Shaping a minibinder against the biofilm growth-associated repressor

The target was the biofilm growth-associated repressor, a bacterial transcriptional regulator, modelled with this sequence: MDDRRSTLFDQLGVVGKAFASPRRLELVDLLAQGERTVDALARTAGMGVTTVSAHLQVLKLANLVSTRREGTRVHYRLAGDDVAALYDALRTVGRERSADVGRALEAYLDVPGSQEVGLVTRSELTAALDEGSADVIDVRPVEEYLAGHVPGARSVPLEDLAAQVSDLHTRGPVIAYCRGAFCVLAHDAVRILAASGVEARRLEDGMLEWRTHGHPVAVGA

The starting binder was a 65-residue miniprotein: MLFNKIFVLYGDKALPIEMDKDYTKEEMKKIAKEVLKKLKKKGFKLDFEYADEEDGRLILEVERE

Predicted starting complex, target first:
Amino acid sequence: MDDRRSTLFDQLGVVGKAFASPRRLELVDLLAQGERTVDALARTAGMGVTTVSAHLQVLKLANLVSTRREGTRVHYRLAGDDVAALYDALRTVGRERSADVGRALEAYLDVPGSQEVGLVTRSELTAALDEGSADVIDVRPVEEYLAGHVPGARSVPLEDLAAQVSDLHTRGPVIAYCRGAFCVLAHDAVRILAASGVEARRLEDGMLEWRTHGHPVAVGA
Amino acid sequence: MLFNKIFVLYGDKALPIEMDKDYTKEEMKKIAKEVLKKLKKKGFKLDFEYADEEDGRLILEVERE
């Protein structure tokens, strides 16, 4: 009997099981954007604090997240860039190999009766920044922007976007981005801007893919 | 390692079960088997068990049969 081989794959299986929950995938998606307290994760994910705490501990036991204490608060973060890359790989395989994932993504992004949202690639976004031909805005919550963003992008969180439309009119065409390919915030942003007559498209992916493909990342304001 | 909590984790829900004293990991696993028998009668099965030695809790992730 090869108990050593079984032990090896049992331990690898613990890592896989830690990812296998839809709820834990939502938490990983959020943590890829920057560290968060349990309370912040609970609010964003729409889960109770006790439930989020339990899921986070499952991730922590698998060494997929780590913690930092700040007084009485505990901040969670992905344990490293390799965890973000693993998550991105899972999304890519799921999107390419599962028609069900593809359909769910389309349904999430494409609201019936809404205007079609134009997409740009990361190469096109980079070119627009270099040329100054578009106003690149980050529509994630400000704490995600501060934790890491596309150099040259401005922080315009989705909740504040409507109040800033008049300024955005004066700055030319907009390219909005958010957390990544599975994030609706930039779609919503483009729809708000289009309804106000502002030319806008979204980055087809977002900050997750930006990081995992090795692009430069700015921090802070 | 001493344990004093069992968490039953089901999707977006968690049910903490607090013990009145500390138990060894082996003792807590026996208690967890009784919890799982009751959950099975209610139509749940164990997906995976996690031993959290830092916080002294056994997490039972379950799903519907």
């Amino acid at each position: 009997m090869d108990d050593r081989r079984s032990t090896l794959f049992d331990q690898l299986g613990v890592v896989g099981k830690a990812f296998a929950s839809p709820r834990r995938l939502e938490l990983v998606d959020l943590l890829a954007q920057g560290e968060r307290t349990v309370d912040a994760l609970a609010r964003t994910a729409g889960m109770g604090v006790t439930t989020v705490s339990a899921h986070l501990q499952v991730l922590k036991l698998a060494n997929l997240v780590s913690t930092r204490r700040e007084g009485t608060r505990v901040h969670y973060r992905l344990a490293g860039d390799d965890v973000a890359a693993l998550y991105d790989a899972l999304r890519t395989v799921g999107r390419e190999r599962s028609a069900d994932v593809g359909r769910a993504l389309e349904a999430y992004l494409d609201v019936p009766g809404s205007q079609e949202v134009g997409l740009v690639t990361r190469s096109e976004l980079t070119a627009a920044l270099d040329e100054g031909s578009a106003d690149v805005i980050d529509v994630r919550p400000v704490e995600e922007y501060l934790a890491g963003h596309v150099p040259g992008a401005r922080s315009v969180p989705l909740e504040d976007l409507a109040a800033q439309v008049s300024d955005l009119h004066t700055r030319g065409p907009v390219i909005a981005y958010c957390r990544g390919a599975f994030c609706v915030l930039a779609h919503d942003a483009v729809r708000i801007l289009a309804a106000s007559g502002v030319e806008a498209r979204r980055l087809e992916d977002g900050m997750l893919e930006w990081r995992t493909h090795g692009h430069p990342v700015a921090v802070g304001a | 390692m001493l344990f004093n909590k069992i968490f039953v984790l089901y999707g977006d829900k968690a049910l903490p079960i607090e013990m009145d004293k500390d138990y060894t990991k082996e003792e807590m696993k026996k208690i967890a088997k009784e919890v799982l028998k009751k959950l099975k009668k209610k139509g749940f099965k164990l997906d995976f068990e996690y031993a959290d030695e830092e916080d002294g809790r056994l997490i039972l992730e379950v799903e519907r049969e």

The site was mostly helical. One stretch of the target supplied Val14, Ala18 and the basic Lys17, Arg23 and Arg24, while another ran from Thr50 to Leu61. The binder faced them with its strands and loops. All structures and changes in binding described here were predicted, not measured. Each variant was built on, and compared with, the best design so far, called the template. Substitutions always refer to the binder.

In F7W+A51V+R57Q, the binder's original Phe7 had rested on target Ala54, Ala51 had grazed target Leu61, and Arg57 had lain against target Gln57. The modelled interaction got stronger, and this variant became the template. Trp7 covered target Thr50 as well as Ala54, the binder's new Gln57 hydrogen-bonded to target Gln57, and Val51 made no lasting contact. Binder Tyr50 also gained contacts with target Lys17 and Leu61, although binder Glu54 lost its salt bridge to target Lys60. The broader ring and new hydrogen bonds may have helped, but their effects were not separated.

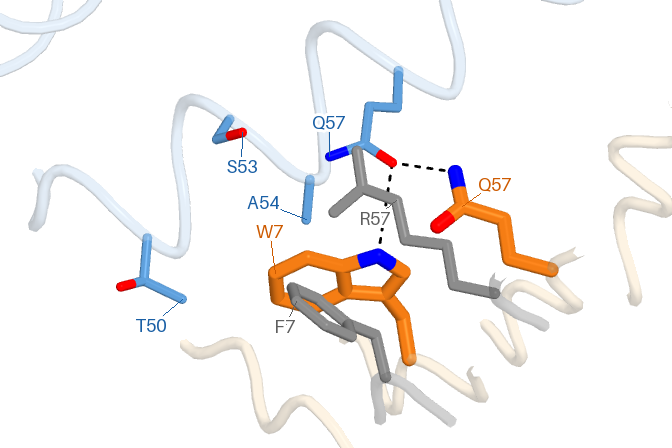
F7W and R57Q near target Thr50, Ser53, Ala54 and Gln57, with old side chains gray, new ones orange and target residues blue. Here and below, any dashes link polar atoms that lie close in one sampled model; the text goes by what most predictions agree on, which may be fewer bonds.

L9Y+D52E+E61K replaced Leu9, which touched target Ala54 and His55, Asp52, which touched target Leu61, and Glu61, which formed a salt bridge with target Arg24. The modelled interface deteriorated sharply, leaving no reliable pose. Lysine probably repelled Arg24, and tyrosine may have been too bulky for position 9.

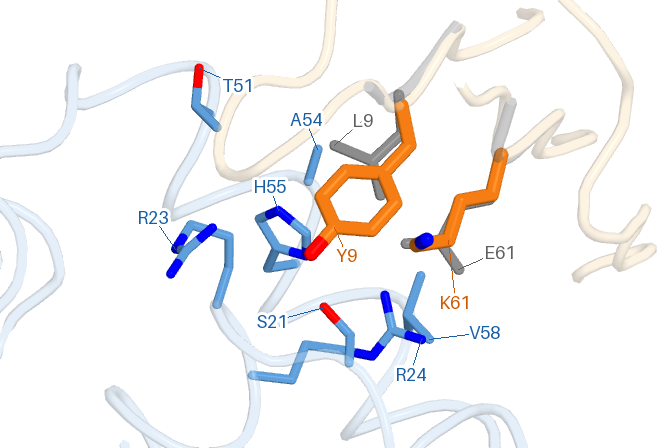
L9Y and E61K laid onto the template's pose, near target Arg24, Ala54 and His55.

L9I+L58I changed the same Leu9, along with Leu58, which had no stable target contact. The pair was predicted to be helpful and was carried forward. Ile9 still met target Ala54 and His55, Ile58 stayed out of the interface, and binder Asp12 lost contact with target Met47. Isoleucine's branched side chain favors strands and may have steadied the sheet, since no added contact explained the gain.

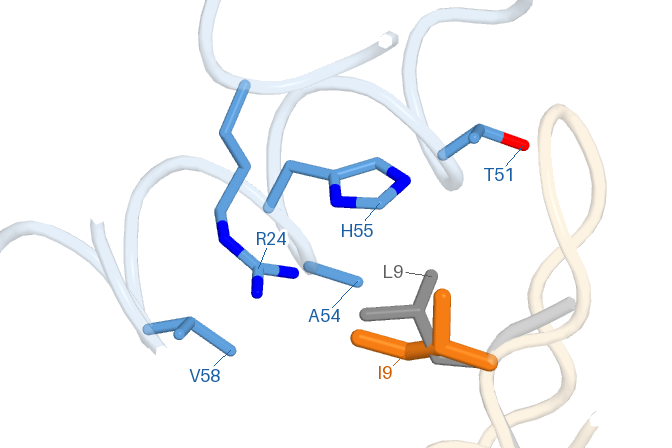
L9I beside target Ala54 and His55.

Y50V+Q57N+I59V shortened three side chains. Tyr50 had contacted target Lys17, Ala18, Val58 and Leu61, with hydrogen bonds to Arg24 and the Lys17 backbone. Binder Gln57 had bonded to target Gln57, and Ile59 had leaned on target Gln57 and Val58. The modelled interaction got much weaker. No convincing pose remained, perhaps because the smaller residues could not reach their partners.

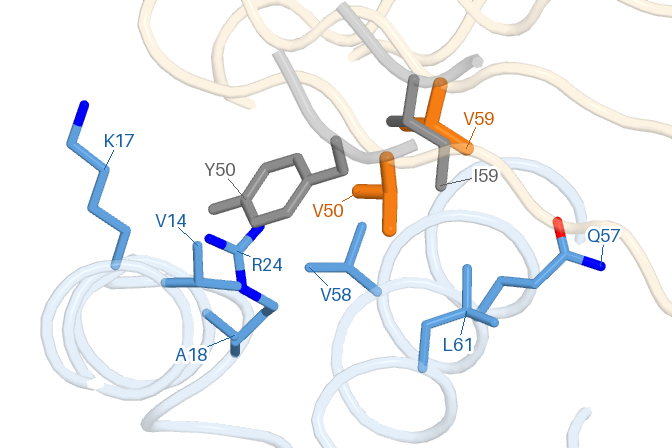
Y50V and I59V among target Lys17, Ala18, Arg24, Gln57, Val58 and Leu61.

Y50I+D52E+E61Y altered that same tyrosine, Asp52 beside target Leu61, and Glu61 opposite target Arg24. This was predicted to be very harmful, and the binder could not be placed with confidence. Losing both the tyrosine hydroxyl and the glutamate charge plausibly left Arg24 without partners.

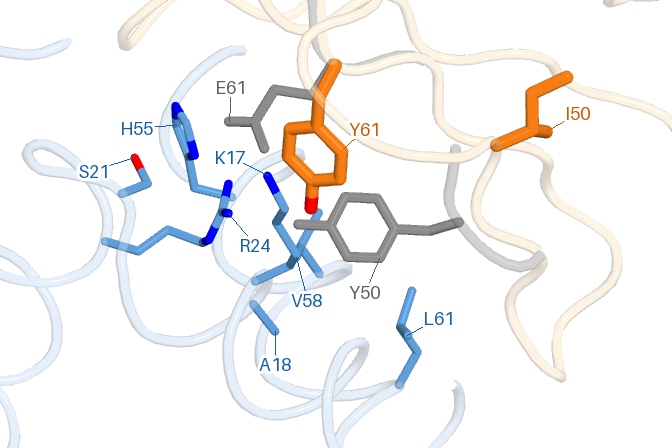
Y50I and E61Y laid onto the template's pose, near target Lys17, Arg24 and Val58.

F48Y+Y50R+E61R changed Phe48, which lay on target Val14 and Lys17, together with Tyr50 and Glu61, the binder's partners for target Arg24. The modelled interface deteriorated severely, with no dependable pose. Placing arginines opposite an already basic patch probably created repulsion.

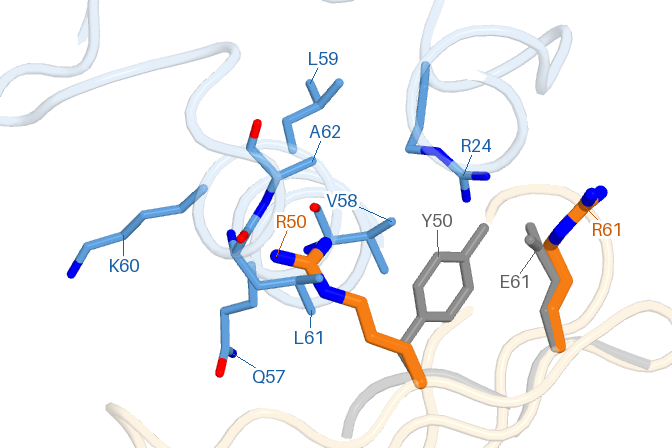
Y50R and E61R laid onto the template's pose, with target Arg24, Gln57, Val58 and Leu61.

In D12E+F48M, Asp12 had made a backbone hydrogen bond with target Thr51, and Phe48 had covered target Val14 and Lys17. The modelled interaction got far weaker. Glu12 kept the bond and reached target Arg23, and Met48 retained phenylalanine's partners. However, binder Tyr50 lost its hold on target Lys17 and Ala18, suggesting that the rigid ring at 48 had helped seat its neighbor.

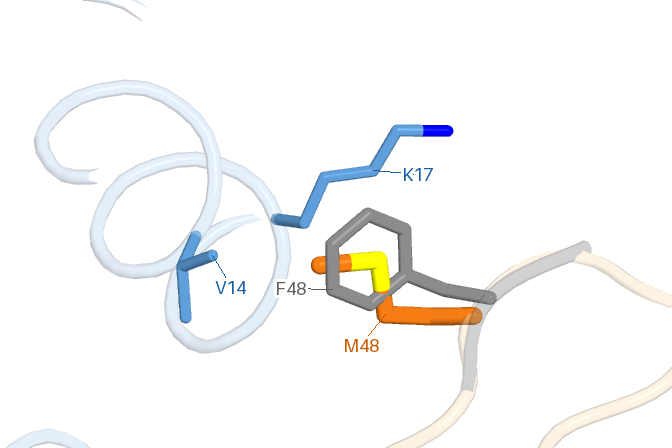
F48M against target Val14 and Lys17.

D12E+K13M+Y50I combined changes to Asp12 and Lys13, respectively bonded to and brushing target Thr51, with replacement of Tyr50 between the target's helices. It was predicted to be strongly harmful and gave no trustworthy pose. Glu12 had appeared in a defined pose before, so suspicion fell mainly on isoleucine, which lacks tyrosine's reach and hydroxyl.

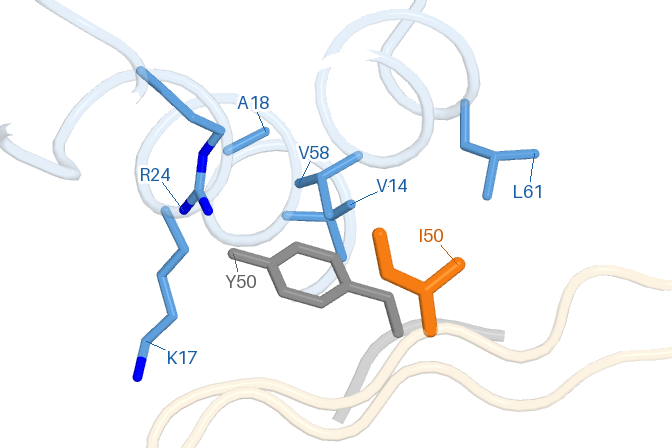
Y50I amid target Lys17, Ala18, Arg24, Val58 and Leu61.

I9M+D12P+K13P replaced Ile9, on target Ala54 and His55, and the same loop residues beside target Thr51. The modelled interface deteriorated greatly, and the pose became uncertain. Proline restricts the backbone and has no amide hydrogen to donate, so consecutive prolines may have distorted the loop.

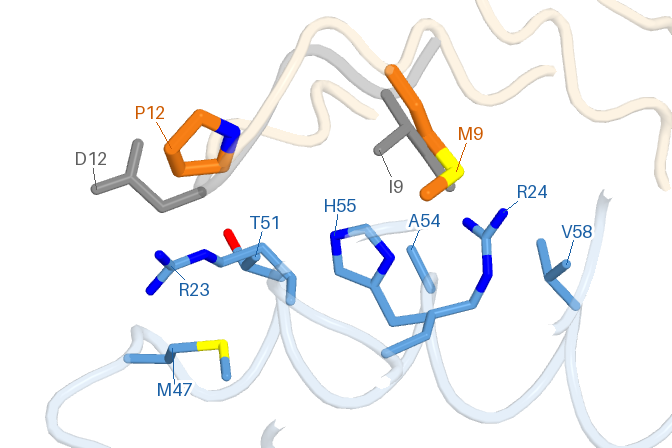
I9M and D12P near target Arg23, Thr51, Ala54 and His55.

F48Y+Y50K+D52Q ran along one binder strand, where the old residues touched target Val14 and Lys17, the surface from Lys17 to Val58, and Leu61, respectively. The modelled interaction got much weaker, without a credible pose. Lys50 would have traded a flat ring for a positive charge near target Arg24, a likely mismatch.

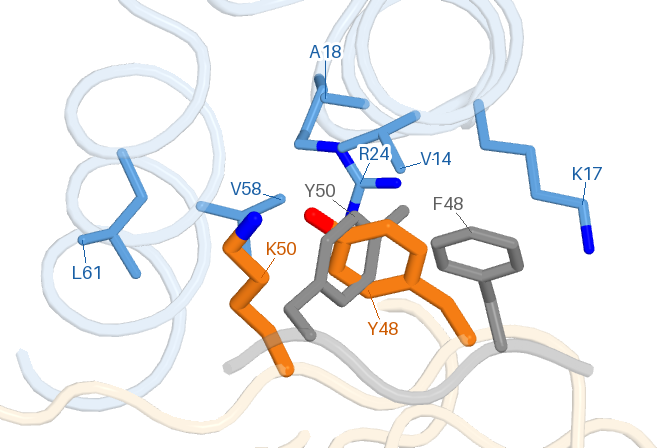
Y50K and F48Y near target Val14, Lys17, Arg24 and Val58.

D12T+I59D changed Asp12, bonded to target Thr51, and Ile59, nestled against target Gln57 and Val58. The prediction was that this pair was very harmful, and no clear pose emerged. Burying aspartate against valine would cost it its water without supplying a polar partner, which may explain the loss.

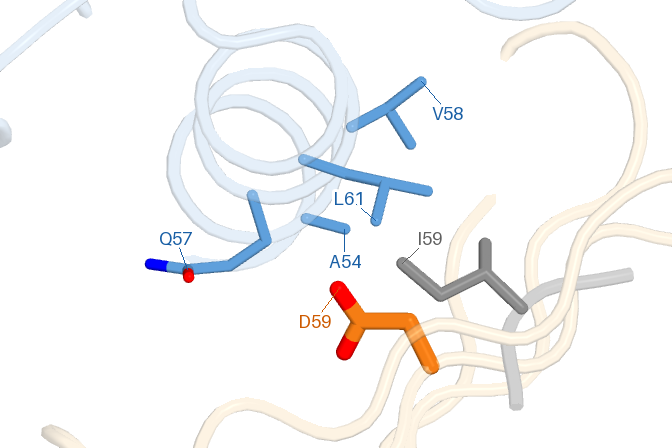
I59D facing target Gln57, Val58 and Leu61.

K13E+P16L+K30E involved Lys13 and Pro16, which skimmed target Thr51 and Thr50 respectively, and Lys30, a helix residue with no regular target contact. The modelled interface improved, giving a new template. Glu13 still only brushed Thr51, Leu16 and Glu30 made no lasting contact, and binder Trp7 shifted from target Thr50 to Ser53. The contacts did not explain the gain, though a more negative binder might suit this basic site.

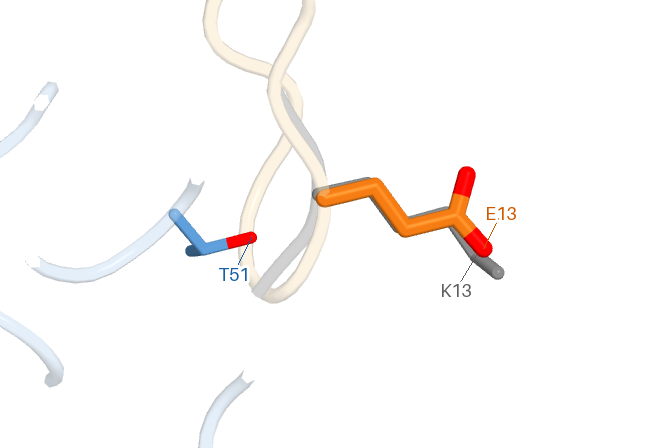
K13E beside target Thr51.

In G11P+Y50L, Gly11 had made a backbone hydrogen bond with target His55, while Tyr50 by now also reached target Val14. The modelled interaction got weaker. Pro11 merely grazed target Arg23 and His55, and binder Asp12 lost its bond to target Thr51. Leu50 kept only target Val58 and Leu61. Apparently, hydrophobic contact could not compensate for the hydrogen bonds lost in both regions.

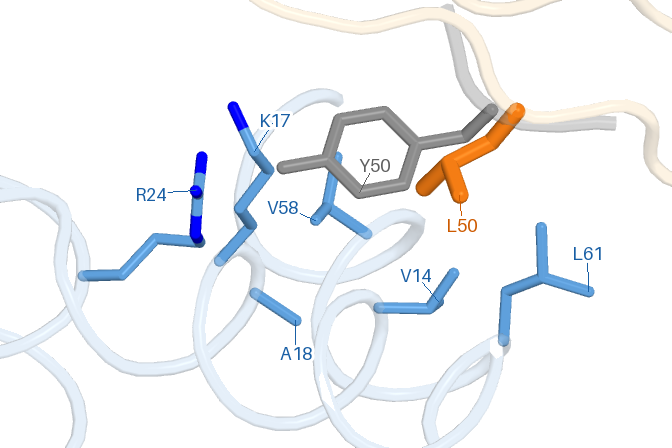
Y50L among target Lys17, Arg24, Val58 and Leu61.

K5R+K29L+F48E altered two lysines without stable target contacts, plus Phe48 on target Val14 and Lys17. The combination was predicted to be harmful. Glu48 formed a salt bridge with Lys17 but lost Val14. Meanwhile, binder Asp47 lost its own bridge to Lys17, and binder Tyr50 lost its bond to that residue's backbone. The new charge pair seemed to displace an existing one while sacrificing packing.

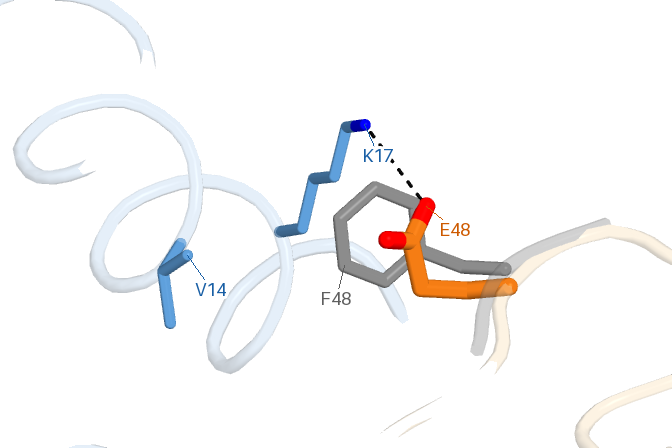
F48E next to target Val14 and Lys17.

W7Y+I9T+F48L replaced Trp7, on target Ser53, Ala54 and Gln57, Ile9, on target Ala54 and His55, and Phe48, on target Val14 and Lys17. The modelled interface deteriorated badly, and no pose was convincing. Each replacement was smaller, so nonpolar coverage probably shrank at both ends of the site.

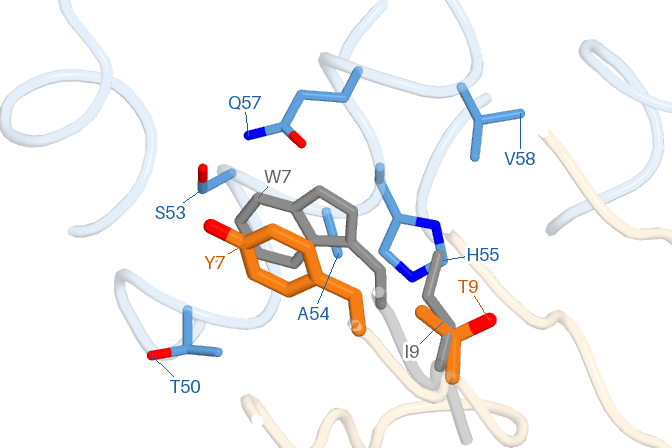
W7Y and I9T along target Ser53, Ala54, His55 and Gln57.

G11Q+F48D+E61Y changed the binder's partners for target His55, for Val14 and Lys17, and for Arg24, respectively. The modelled interaction got far weaker, with no reliable placement. Losing a flexible glycine, an aromatic ring and a salt bridge together left several plausible causes.

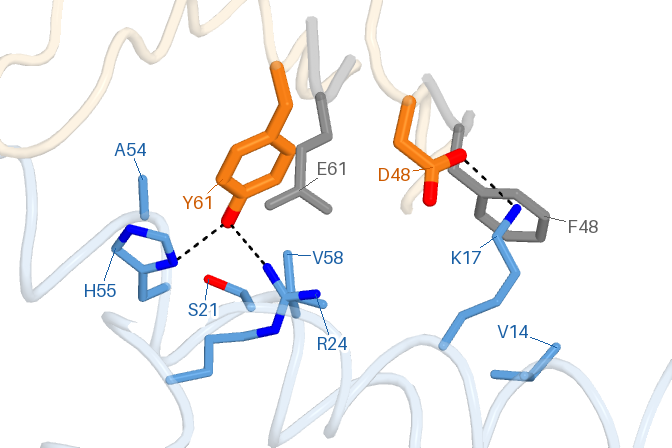
E61Y and F48D near target Val14, Lys17 and Arg24.

D12N+L15A+D52E replaced Asp12, which by now also formed a salt bridge with target Arg23, Leu15, which had no persistent contact, and Asp52, beside target Leu61. This was predicted to be harmful. Asn12 kept the bond to target Thr51 but offered Arg23 only a neutral hydrogen bond, and binder Asp55 lost its bridge to target Lys60. Weaker charge pairing was a plausible cause. Glu52 still touched Leu61, so it alone was unlikely to explain the earlier lost poses.

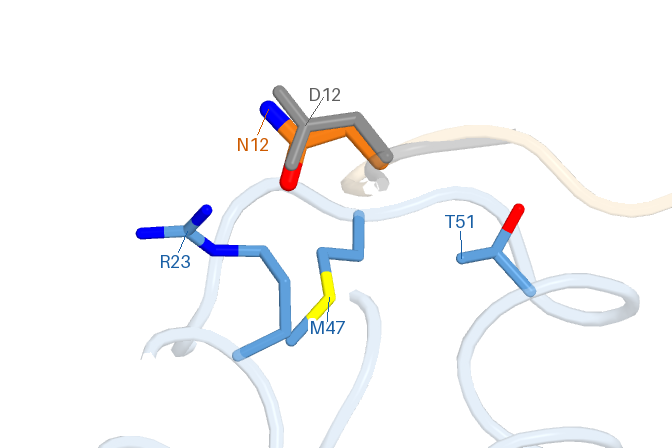
D12N near target Arg23, Met47 and Thr51.

L15E+K33E+E54K changed three residues that had no stable contact with the template's binding site on the target. The modelled interaction got stronger, and the substitutions were kept. Glu15 lightly touched target Thr50, while Glu33 and Lys54 made no lasting contact. Added net negative charge may have helped, but the contacts gave no clear reason.

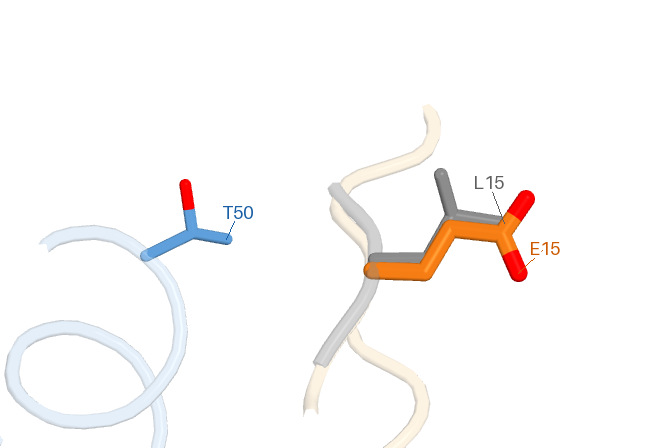
L15E beside target Thr50.

This last variant was the best overall, with a confidently modelled interface and far stronger predicted binding than the start. It accumulated F7W+A51V+R57Q, L9I+L58I, K13E+P16L+K30E and L15E+K33E+E54K.

Its sequence was: MLFNKIWVIYGDEAELIEMDKDYTKEEMKEIAEEVLKKLKKKGFKLDFEYVDEKDGQIILEVERE

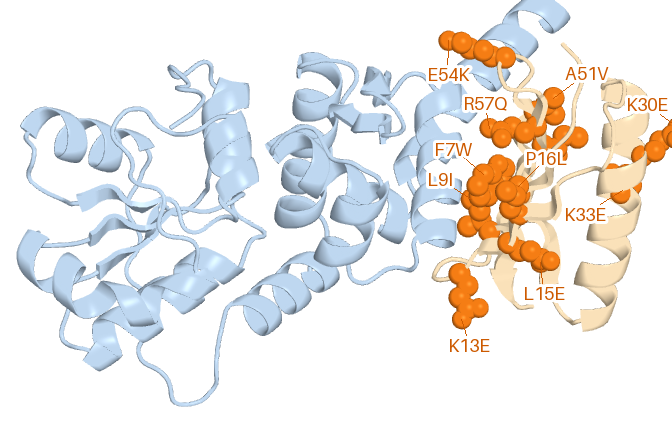
The final complex, with the target pale blue, the binder pale orange and side chains that differ from the start as orange spheres.

The predictions favored a binder with aromatic rings at 48 and 50: phenylalanine over target Val14 and Lys17, and tyrosine spanning both helical stretches while hydrogen-bonding to target Arg24 and the Lys17 backbone. They favored nonpolar Trp7, Ile9 and Ile59 along target Ser53 to Val58, glutamine at 57 opposite target Gln57, and a loop whose backbone at Gly11, Asp12 and Ala14 bonded to target His55 and Thr51. Acidic binder residues at 12, 47, 55 and 61 paired with target Arg23, Lys17, Lys60 and Arg24, respectively.

Because substitutions came in groups, these preferences remained inferences. The predictions argued against replacing Phe48 or Tyr50, putting positive charge opposite target Arg24, introducing proline into the contact loop, and shrinking the nonpolar contacts or making them charged.